Scientist: The target is a homing endonuclease LAGLIDADG domain-containing protein from a Chloroflexota bacterium.

Target sequence: MTIAVSGTHPHVALRRVAPDPVQFQVILGSLLGDARLVGRPHLRRMRIAHRATRRDYVWWKYDRLAMFVMDPPMEHDGLMAFETVPHPIFDDLARLFRGAGGMGHARRDAIAKLVRPLGLAVWLADVERLELRAREFSPEQREVALAS

Starting minibinder sequence: MEDELIRIVREGLRRGKDPEEIAKEVLEKLGMTPDDEEYEAAYEALKYAIEKIKRKGYKSSPERKIRNLIKWILRRARRRHGRVPSSLEDYLEL

In silico complex, binder last:
């Protein structure tokens, strides 16, 4: 399926522009959580979907991704979702997340080197564990959560 | 500066200007020229966003998408001297 539209779609020009560090962490954290890569090689994009009760969170992600998203989130059947434009970085990430033979060790090591606090926060928020009130955690509980 | 740029988009849409004209006006105000590496990408993104808003009517606020694009362009302009990532390995240094 082609995303390209008659001459006005920006994804061709965007291929040369890399996400900034904030955008990269939102992307990485989302893929660790609930986002999915969709599309064929060279036309890969990321789909973000969350329950509609979390629409502010969906919009928060949308806002951070700036020019890498075009159409606003849309609500269907209790889910609110949007997709990024196609971009080469999603081919790179597809390779990172799928790894040869699906091996967790190499994938985990590479991902751990890339993750920063923002990416971790997005990952935890996606799986709804960040709905926990952080100030209610003891230092010991916080360490256990971060170690996992 | 953001408010002024949003005003340019809002007024252009109200006056029925072409999205191409509005996008160029915004980029000119930002001091960008076709010589800039990211000019084409910024132009196409602005044009596309403005075109989509124009096509869906003016009742929906045009501000959110355009504001996000303007913020992104401003951040990029301030980082012209910084290294631009070209592969996943480049993000290890950020």
């Amino acid at each position: 399926m082609t995303i390209a539209v008659s001459g006005t779609h920006p994804h061709v020009a965007l291929r040369r522009v890399a996400p900034d560090p904030v955008q990269f962490q939102v992307i990485l954290g989302s893929l660790l959580g609930d986002a999915r890569l969709v599309g064929r090689p060279h036309l890969r994009r990321m789909r973000i979907a969350h329950r509609a009760t979390r629409r502010d969170y969906v919009w928060w992600k949308y806002d951070r991704l700036a020019m890498f998203v075009m159409d606003p989130p849309m609500e269907h059947d209790g889910l609110m979702a949007f997709e990024t434009v196609p971009h080469p970085i999603f081919d790179d990430l597809a390779r990172l997340f799928r790894g040869a033979g699906g091996m967790g060790h190499a994938r985990r090591d590479a991902i751990a080197k890339l993750v920063r606090p923002l990416g971790l926060a997005v990952w935890l928020a996606d799986v709804e564990r960040l709905e926990l009130r952080a100030r209610e955690f003891s230092p010991e509980q916080r360490e256990v959560a971060l170690a996992s | 500066m953001e408010d002024e740029l949003i005003r340019i988009v809002r007024e252009g849409l109200r006056r029925g200007k072409d999205p191409e004209e509005i996008a160029k006006e915004v980029l000119e105000k930002l001091g960008m020229t076709p010589d800039d590496e990211e000019y084409e990408a910024a132009y196409e993104a602005l044009k596309y966003a403005i075109e989509k808003i124009k096509r869906k009517g003016y009742k929906s606020s045009p501000e959110r998408k355009i504001r996000n694009l303007i913020k992104w362009i401003l951040r990029r302009a301030r980082r012209r001297h910084g290294r631009v990532p070209s592969s996943l390995e480049d993000y290890l240094e950020l």

All structures and outcomes here are computed predictions, assessed at the binding interface rather than measured.

What does Y48F do in the binder's third helix?

Colleague: Predicted binding is reduced. Binder Tyr48 rests against target Pro10 and Met70, whereas the Phe variant cannot be placed reliably. Only a hydroxyl is removed, so a polar tip may matter here.

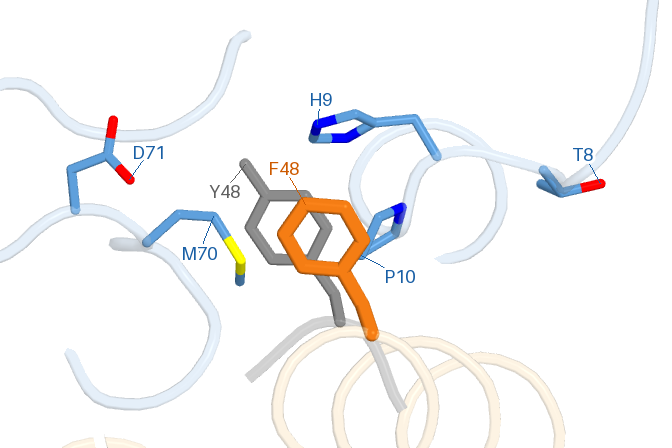
Y48F near target Pro10 and Met70, with the old side chain gray, the new one orange and target residues blue. Dashes in these pictures mark polar contacts in a single prediction; the text goes by what most predictions agree on, which may be fewer bonds.

Scientist: And Y48Q?

Colleague: Predicted binding is improved, and this becomes the best design so far. Gln48 only grazes target His11, Leu14 and Met70. Binder Glu44 shifts from Pro10 and Ala13 to His11, and binder Lys52 reaches Met70, while binder Ala45 loses its packing against Met67. A flexible polar side chain may let the helix settle more comfortably.

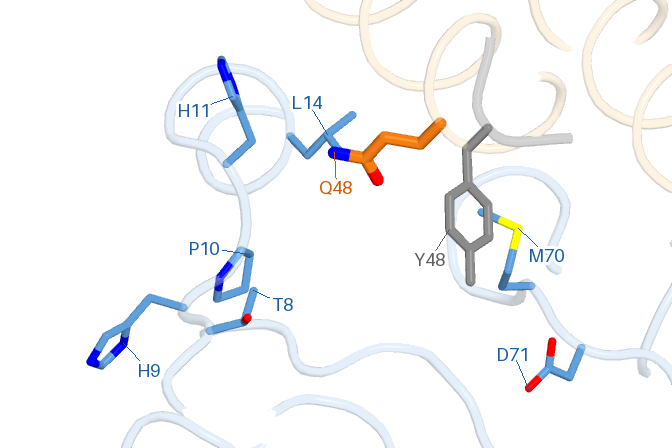
Y48Q with target Pro10, His11, Leu14 and Met70.

Scientist: What about E44A, S60P and R76N together?

Colleague: That variant scores far below the Gln48 design in predicted binding, with no dependable pose. Beforehand, binder Glu44 touches target His11 and Leu14, Arg76 brushes Val17, Ala18 and Asp20, and Ser60 has no lasting contact. Proline could disturb the fourth helix, but no mutation is isolated.

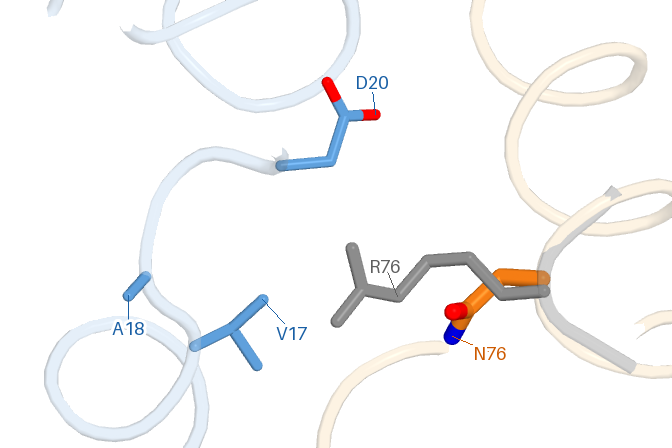
R76N overlaid on the earlier design's pose, beside target Val17, Ala18 and Asp20.

Scientist: How do Q48N, A49L and L92F fare?

Colleague: Predicted binding is weaker. The shorter Asn48 keeps only a faint touch on target His11, and Leu49 loses alanine's slight contact with Met70. In the binder's fifth helix, Phe92 retains leucine's contacts and adds target Ala110. Reduced reach toward Met70 may outweigh that addition.

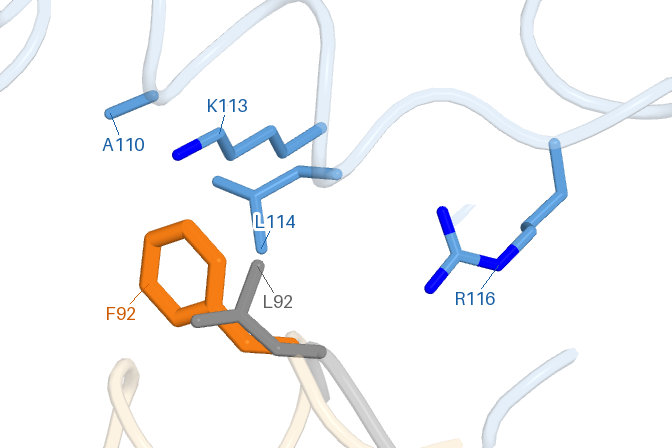
L92F among target Ala110, Lys113, Leu114 and Arg116.

Scientist: Suppose we combine E44A, A45T and S61F.

Colleague: Predicted binding is stronger, and all three carry forward. Ala44 trades target His11 and Leu14 for Pro10, and Thr45 firms up a marginal contact with Met67. In the fourth helix, Phe61 lies against target Trp59, Tyr62 and Pro72, a patch serine hardly reaches. Added nonpolar packing plausibly offsets the lost salt bridge between binder Lys52 and target Asp71, though the credit cannot be divided.

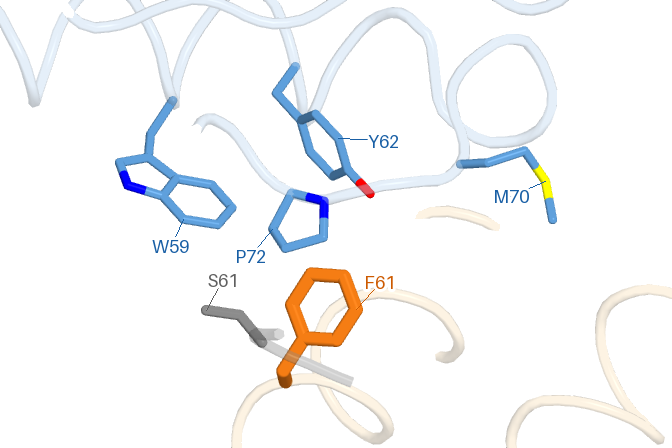
S61F beside target Trp59, Tyr62, Met70 and Pro72.

Scientist: What happens with R76A and L94E?

Colleague: They are predicted to impair binding greatly. Binder Arg76 hydrogen-bonds to the backbone of target Ala18, which alanine's side chain cannot do. At the binder's tail, Leu94 covers target Pro21, while the charged Glu94 merely skims it and Arg116. Binder Trp72 also loses its hydrogen bond to target Gln23. Either mutation could be responsible.

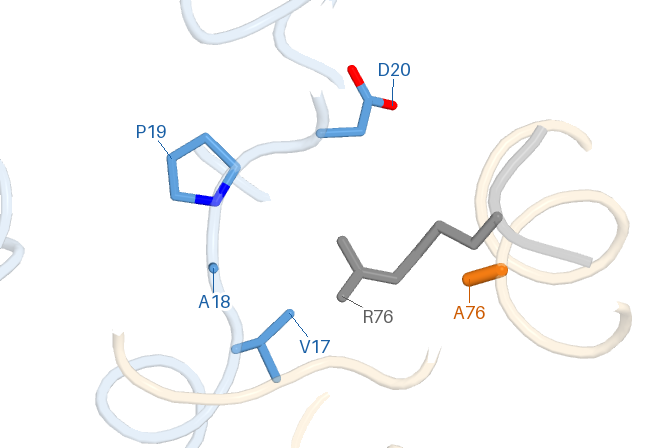
R76A beside target Val17, Ala18, Pro19 and Asp20.

Scientist: And K65E alone, in the fourth helix?

Colleague: Predicted binding is sharply reduced. Binder Lys65 donates a hydrogen bond to the backbone of target Val69. Glutamate cannot donate that bond and makes only glancing contact with Tyr62 and Met70. Its negative charge probably also suits this acidic part of the target poorly.

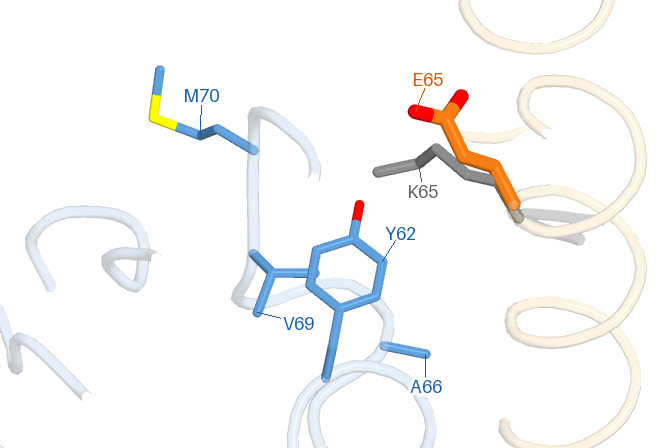
K65E with target Tyr62, Ala66, Val69 and Met70.

Scientist: What comes of E37Y with F61A?

Colleague: Predicted binding is improved, making this the best design so far. In the loop before the third helix, Tyr37 packs against target Val17, which glutamate only brushes. Ala61 keeps target Pro72 but gives up Trp59 and Tyr62, and binder Trp72 gains a hydrogen bond to target Asp20. Covering Val17 may help, and the ring at 61 is evidently dispensable in this combination.

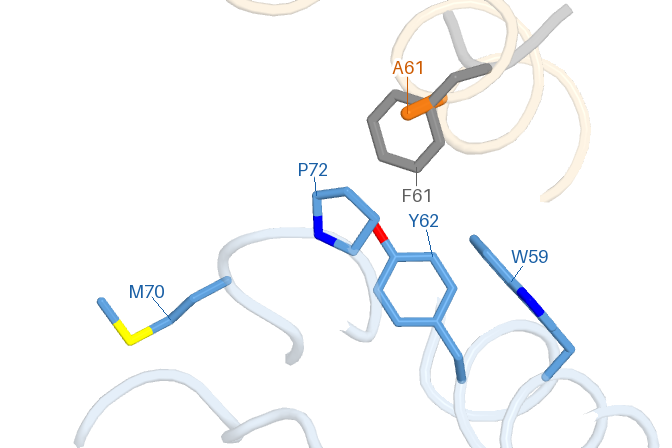
F61A near target Trp59, Tyr62, Met70 and Pro72.

Scientist: How about Q48E?

Colleague: Predicted binding is essentially unchanged, so Gln48 stays. Both side chains lie against target Pro10. They are similar in size, which suggests that shape and polarity matter more here than charge.

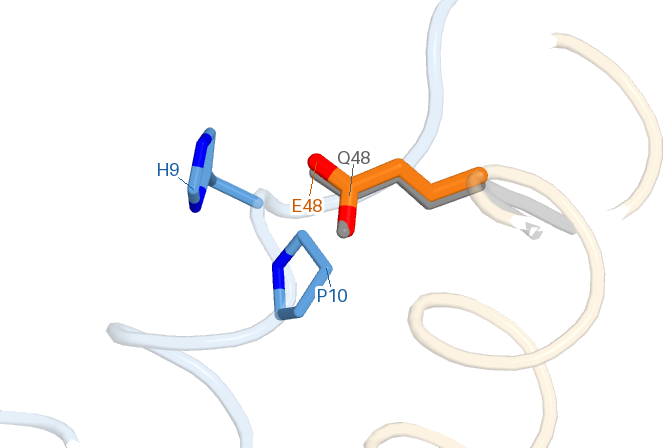
Q48E beside target His9 and Pro10.

Scientist: What of R7E in the first helix, with I53V in the third?

Colleague: Predicted binding is weaker. Neither binder position has a persistent target contact before or after, so the contacts do not explain it. An effect on the binder's own fold or charge is possible.

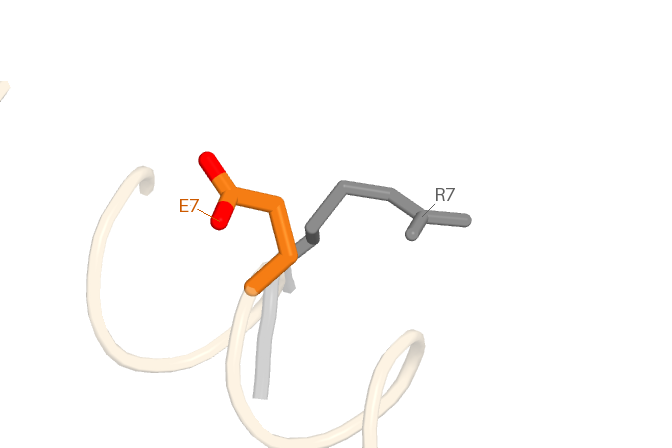
R7E, with no target residue close enough to be drawn.

Scientist: Take A41Q, A61L and L92Y together.

Colleague: They are predicted to impair binding substantially. Gln41 keeps target Ala13 and Leu14 but swaps Met67 for Val17, and binder Glu40 loses Ala13. Leu61 adds target Trp59, while Tyr92 keeps leucine's partners. A longer polar residue may fit poorly in the nonpolar spot Ala41 occupies, though the other mutations could contribute.

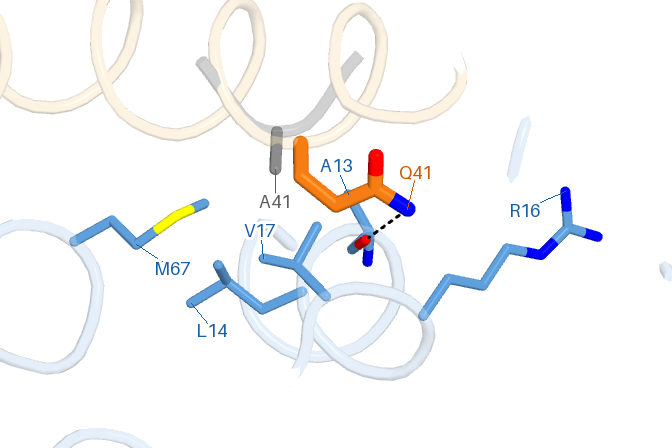
A41Q among target Ala13, Leu14, Val17 and Met67.

Scientist: And L88F with Y91E, both in the fifth helix?

Colleague: Predicted binding is far weaker, and no trustworthy pose emerges. Binder Leu88 normally nestles among target Phe24, Ile89, Asp92, Leu93 and Leu96. Binder Tyr91 lies against Phe24 and Ile89 and hydrogen-bonds to the Pro19 backbone. Adding bulk and charge to this largely hydrophobic patch probably disrupts its fit.

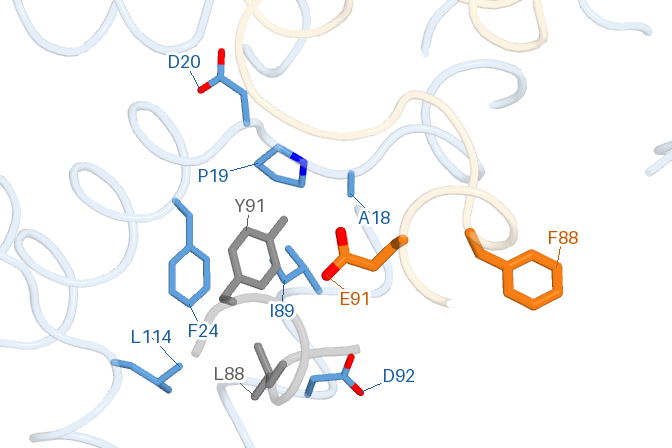
L88F and Y91E overlaid on the earlier design's pose, near target Pro19, Phe24, Ile89 and Asp92.

Scientist: What do E38P, A61F and G82R do?

Colleague: Predicted binding stays about level, and none is kept. Pro38 contacts target Val17 as glutamate does, and position 82 remains out of steady contact. Phe61 regains target Trp59 and Tyr62, so that extra packing brings no net benefit in this combination.

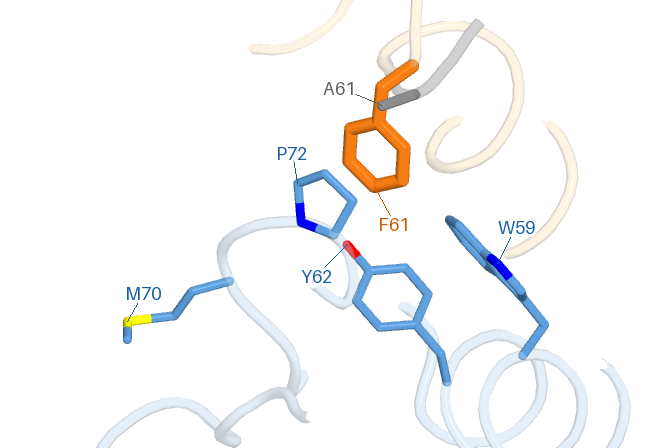
A61F facing target Trp59, Tyr62, Met70 and Pro72.

Scientist: How does a variant with A44L, R64A and N68H compare?

Colleague: It scores well below the best design so far in predicted binding. Leu44 adds target Thr8, but Ala64 loses arginine's salt bridge to target Asp63 and its packing on Trp59. His68 still touches Asp63, without asparagine's hydrogen bond. Depriving that aspartate of both polar partners is a likely cost.

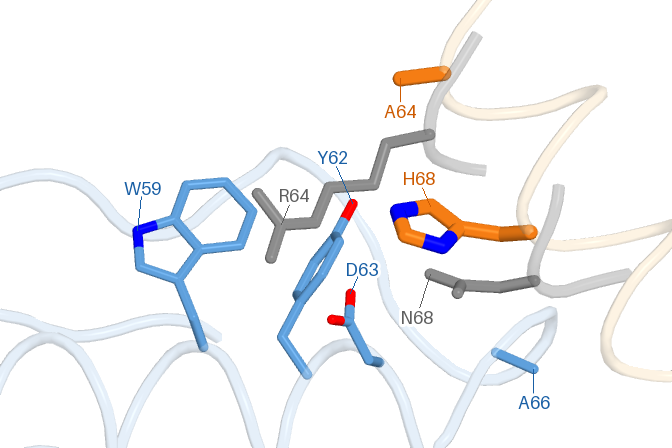
N68H and R64A with target Trp59, Tyr62, Asp63 and Ala66.

Scientist: And A42P, A44L and L88F?

Colleague: Predicted binding is greatly reduced. Pro42 presses more closely on target Met67, Leu44 adds Thr8, and Phe88 adds Leu114, while binder Tyr37 loses Val17. Proline may distort the third helix, or the larger side chains may crowd the interface. Touching more residues need not mean fitting better.

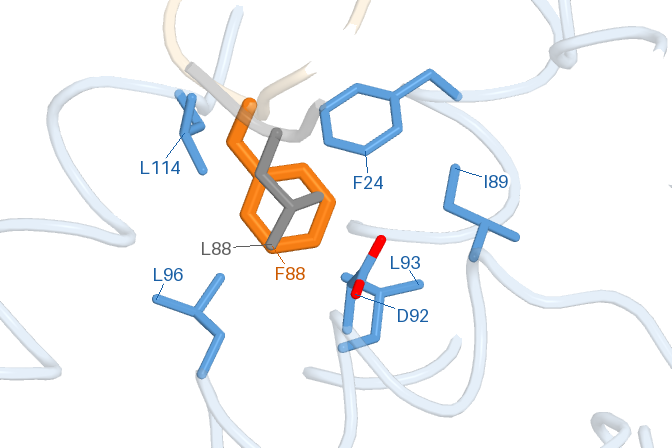
L88F among target Phe24, Ile89, Asp92, Leu93, Leu96 and Leu114.

Scientist: What about E40Y, A41I and R64F?

Colleague: Predicted binding is much weaker, and the binder's placement becomes uncertain. The mutations remove the salt bridges from binder Glu40 to target Arg16 and from binder Arg64 to target Asp63. Isoleucine also adds bulk where Ala41 meets target Ala13, Leu14 and Met67. Any of these could contribute.

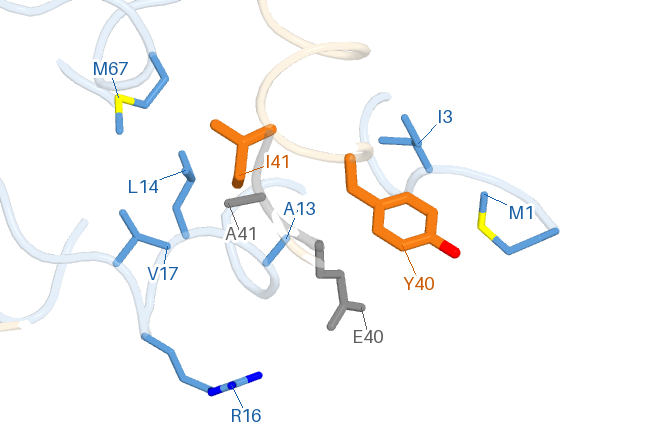
A41I and E40Y near target Ala13, Leu14, Arg16, Val17 and Met67.

Scientist: How do N68L and L92F fare?

Colleague: This pair is predicted to impair binding severely. Leu68 adds target Tyr62 but cannot make asparagine's hydrogen bond to Asp63. Phe92 again reaches target Ala110, while binder Leu88 loses Leu93 and Leu96, and binder Ala41 loses Met67. The missing bond and a displaced fifth helix are both plausible causes.

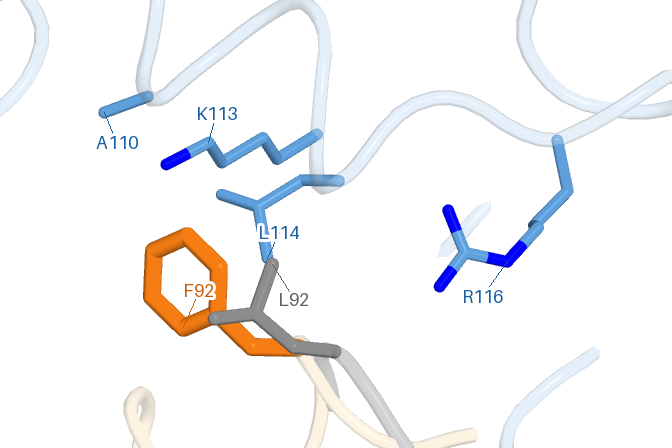
L92F next to target Ala110, Lys113, Leu114 and Arg116.

Scientist: Which design is best overall?

Colleague: The one carrying E37Y, E44A, A45T, Y48Q and S61A relative to the start. Its predicted binding is far stronger than the starting design's, and its interface is modelled with confidence.

Final sequence: MEDELIRIVREGLRRGKDPEEIAKEVLEKLGMTPDDYEYEAAYATLKQAIEKIKRKGYKSAPERKIRNLIKWILRRARRRHGRVPSSLEDYLEL

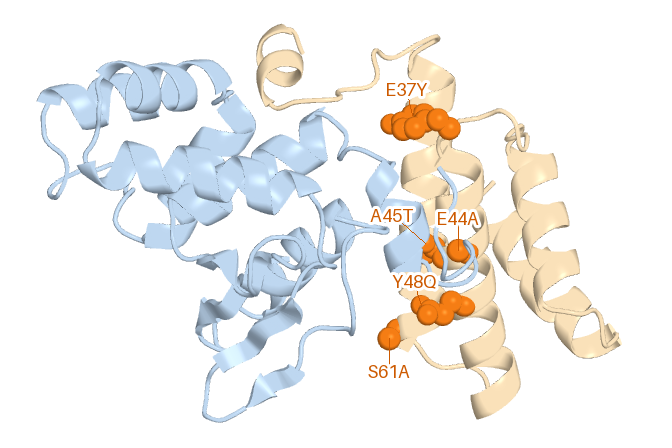
The whole final complex, with the target pale blue, the binder pale orange and side chains that differ from the start as orange spheres.

Scientist: So what does this target want from a binder?

Colleague: Along the third helix, the predictions favor compact side chains: Ala41, Ala44 and Thr45 against target Pro10, Ala13, Leu14 and Met67. Position 48 does best with glutamine or glutamate. Nearby, binder Tyr37 covers target Val17, and binder Glu40 pairs with target Arg16.

In the fourth helix, they favor hydrogen-bond donors: Arg64 and Asn68 for target Asp63, and Lys65 for the Val69 backbone. Binder Trp72, never varied, packs on target Val17, Ala66 and Met67 and bonds to Asp20 and Gln23. Alanine suffices at 61, and Arg76 is worth retaining.

Toward the binder's end, they favor Leu88 and Tyr91 on the target patch around Phe24 and Ile89, Leu92 against Lys113 and Leu114, and Leu94 over Pro21.

The clearest things to avoid are glutamate at 65 and phenylalanine at 48, each tested alone. Variants that enlarge 41, 44, 88 or 92, put acids at 91 or 94, strip Asp63 of its partners, or place proline at 42 or 60 also have weaker predicted binding, though those warnings all come from combined mutations.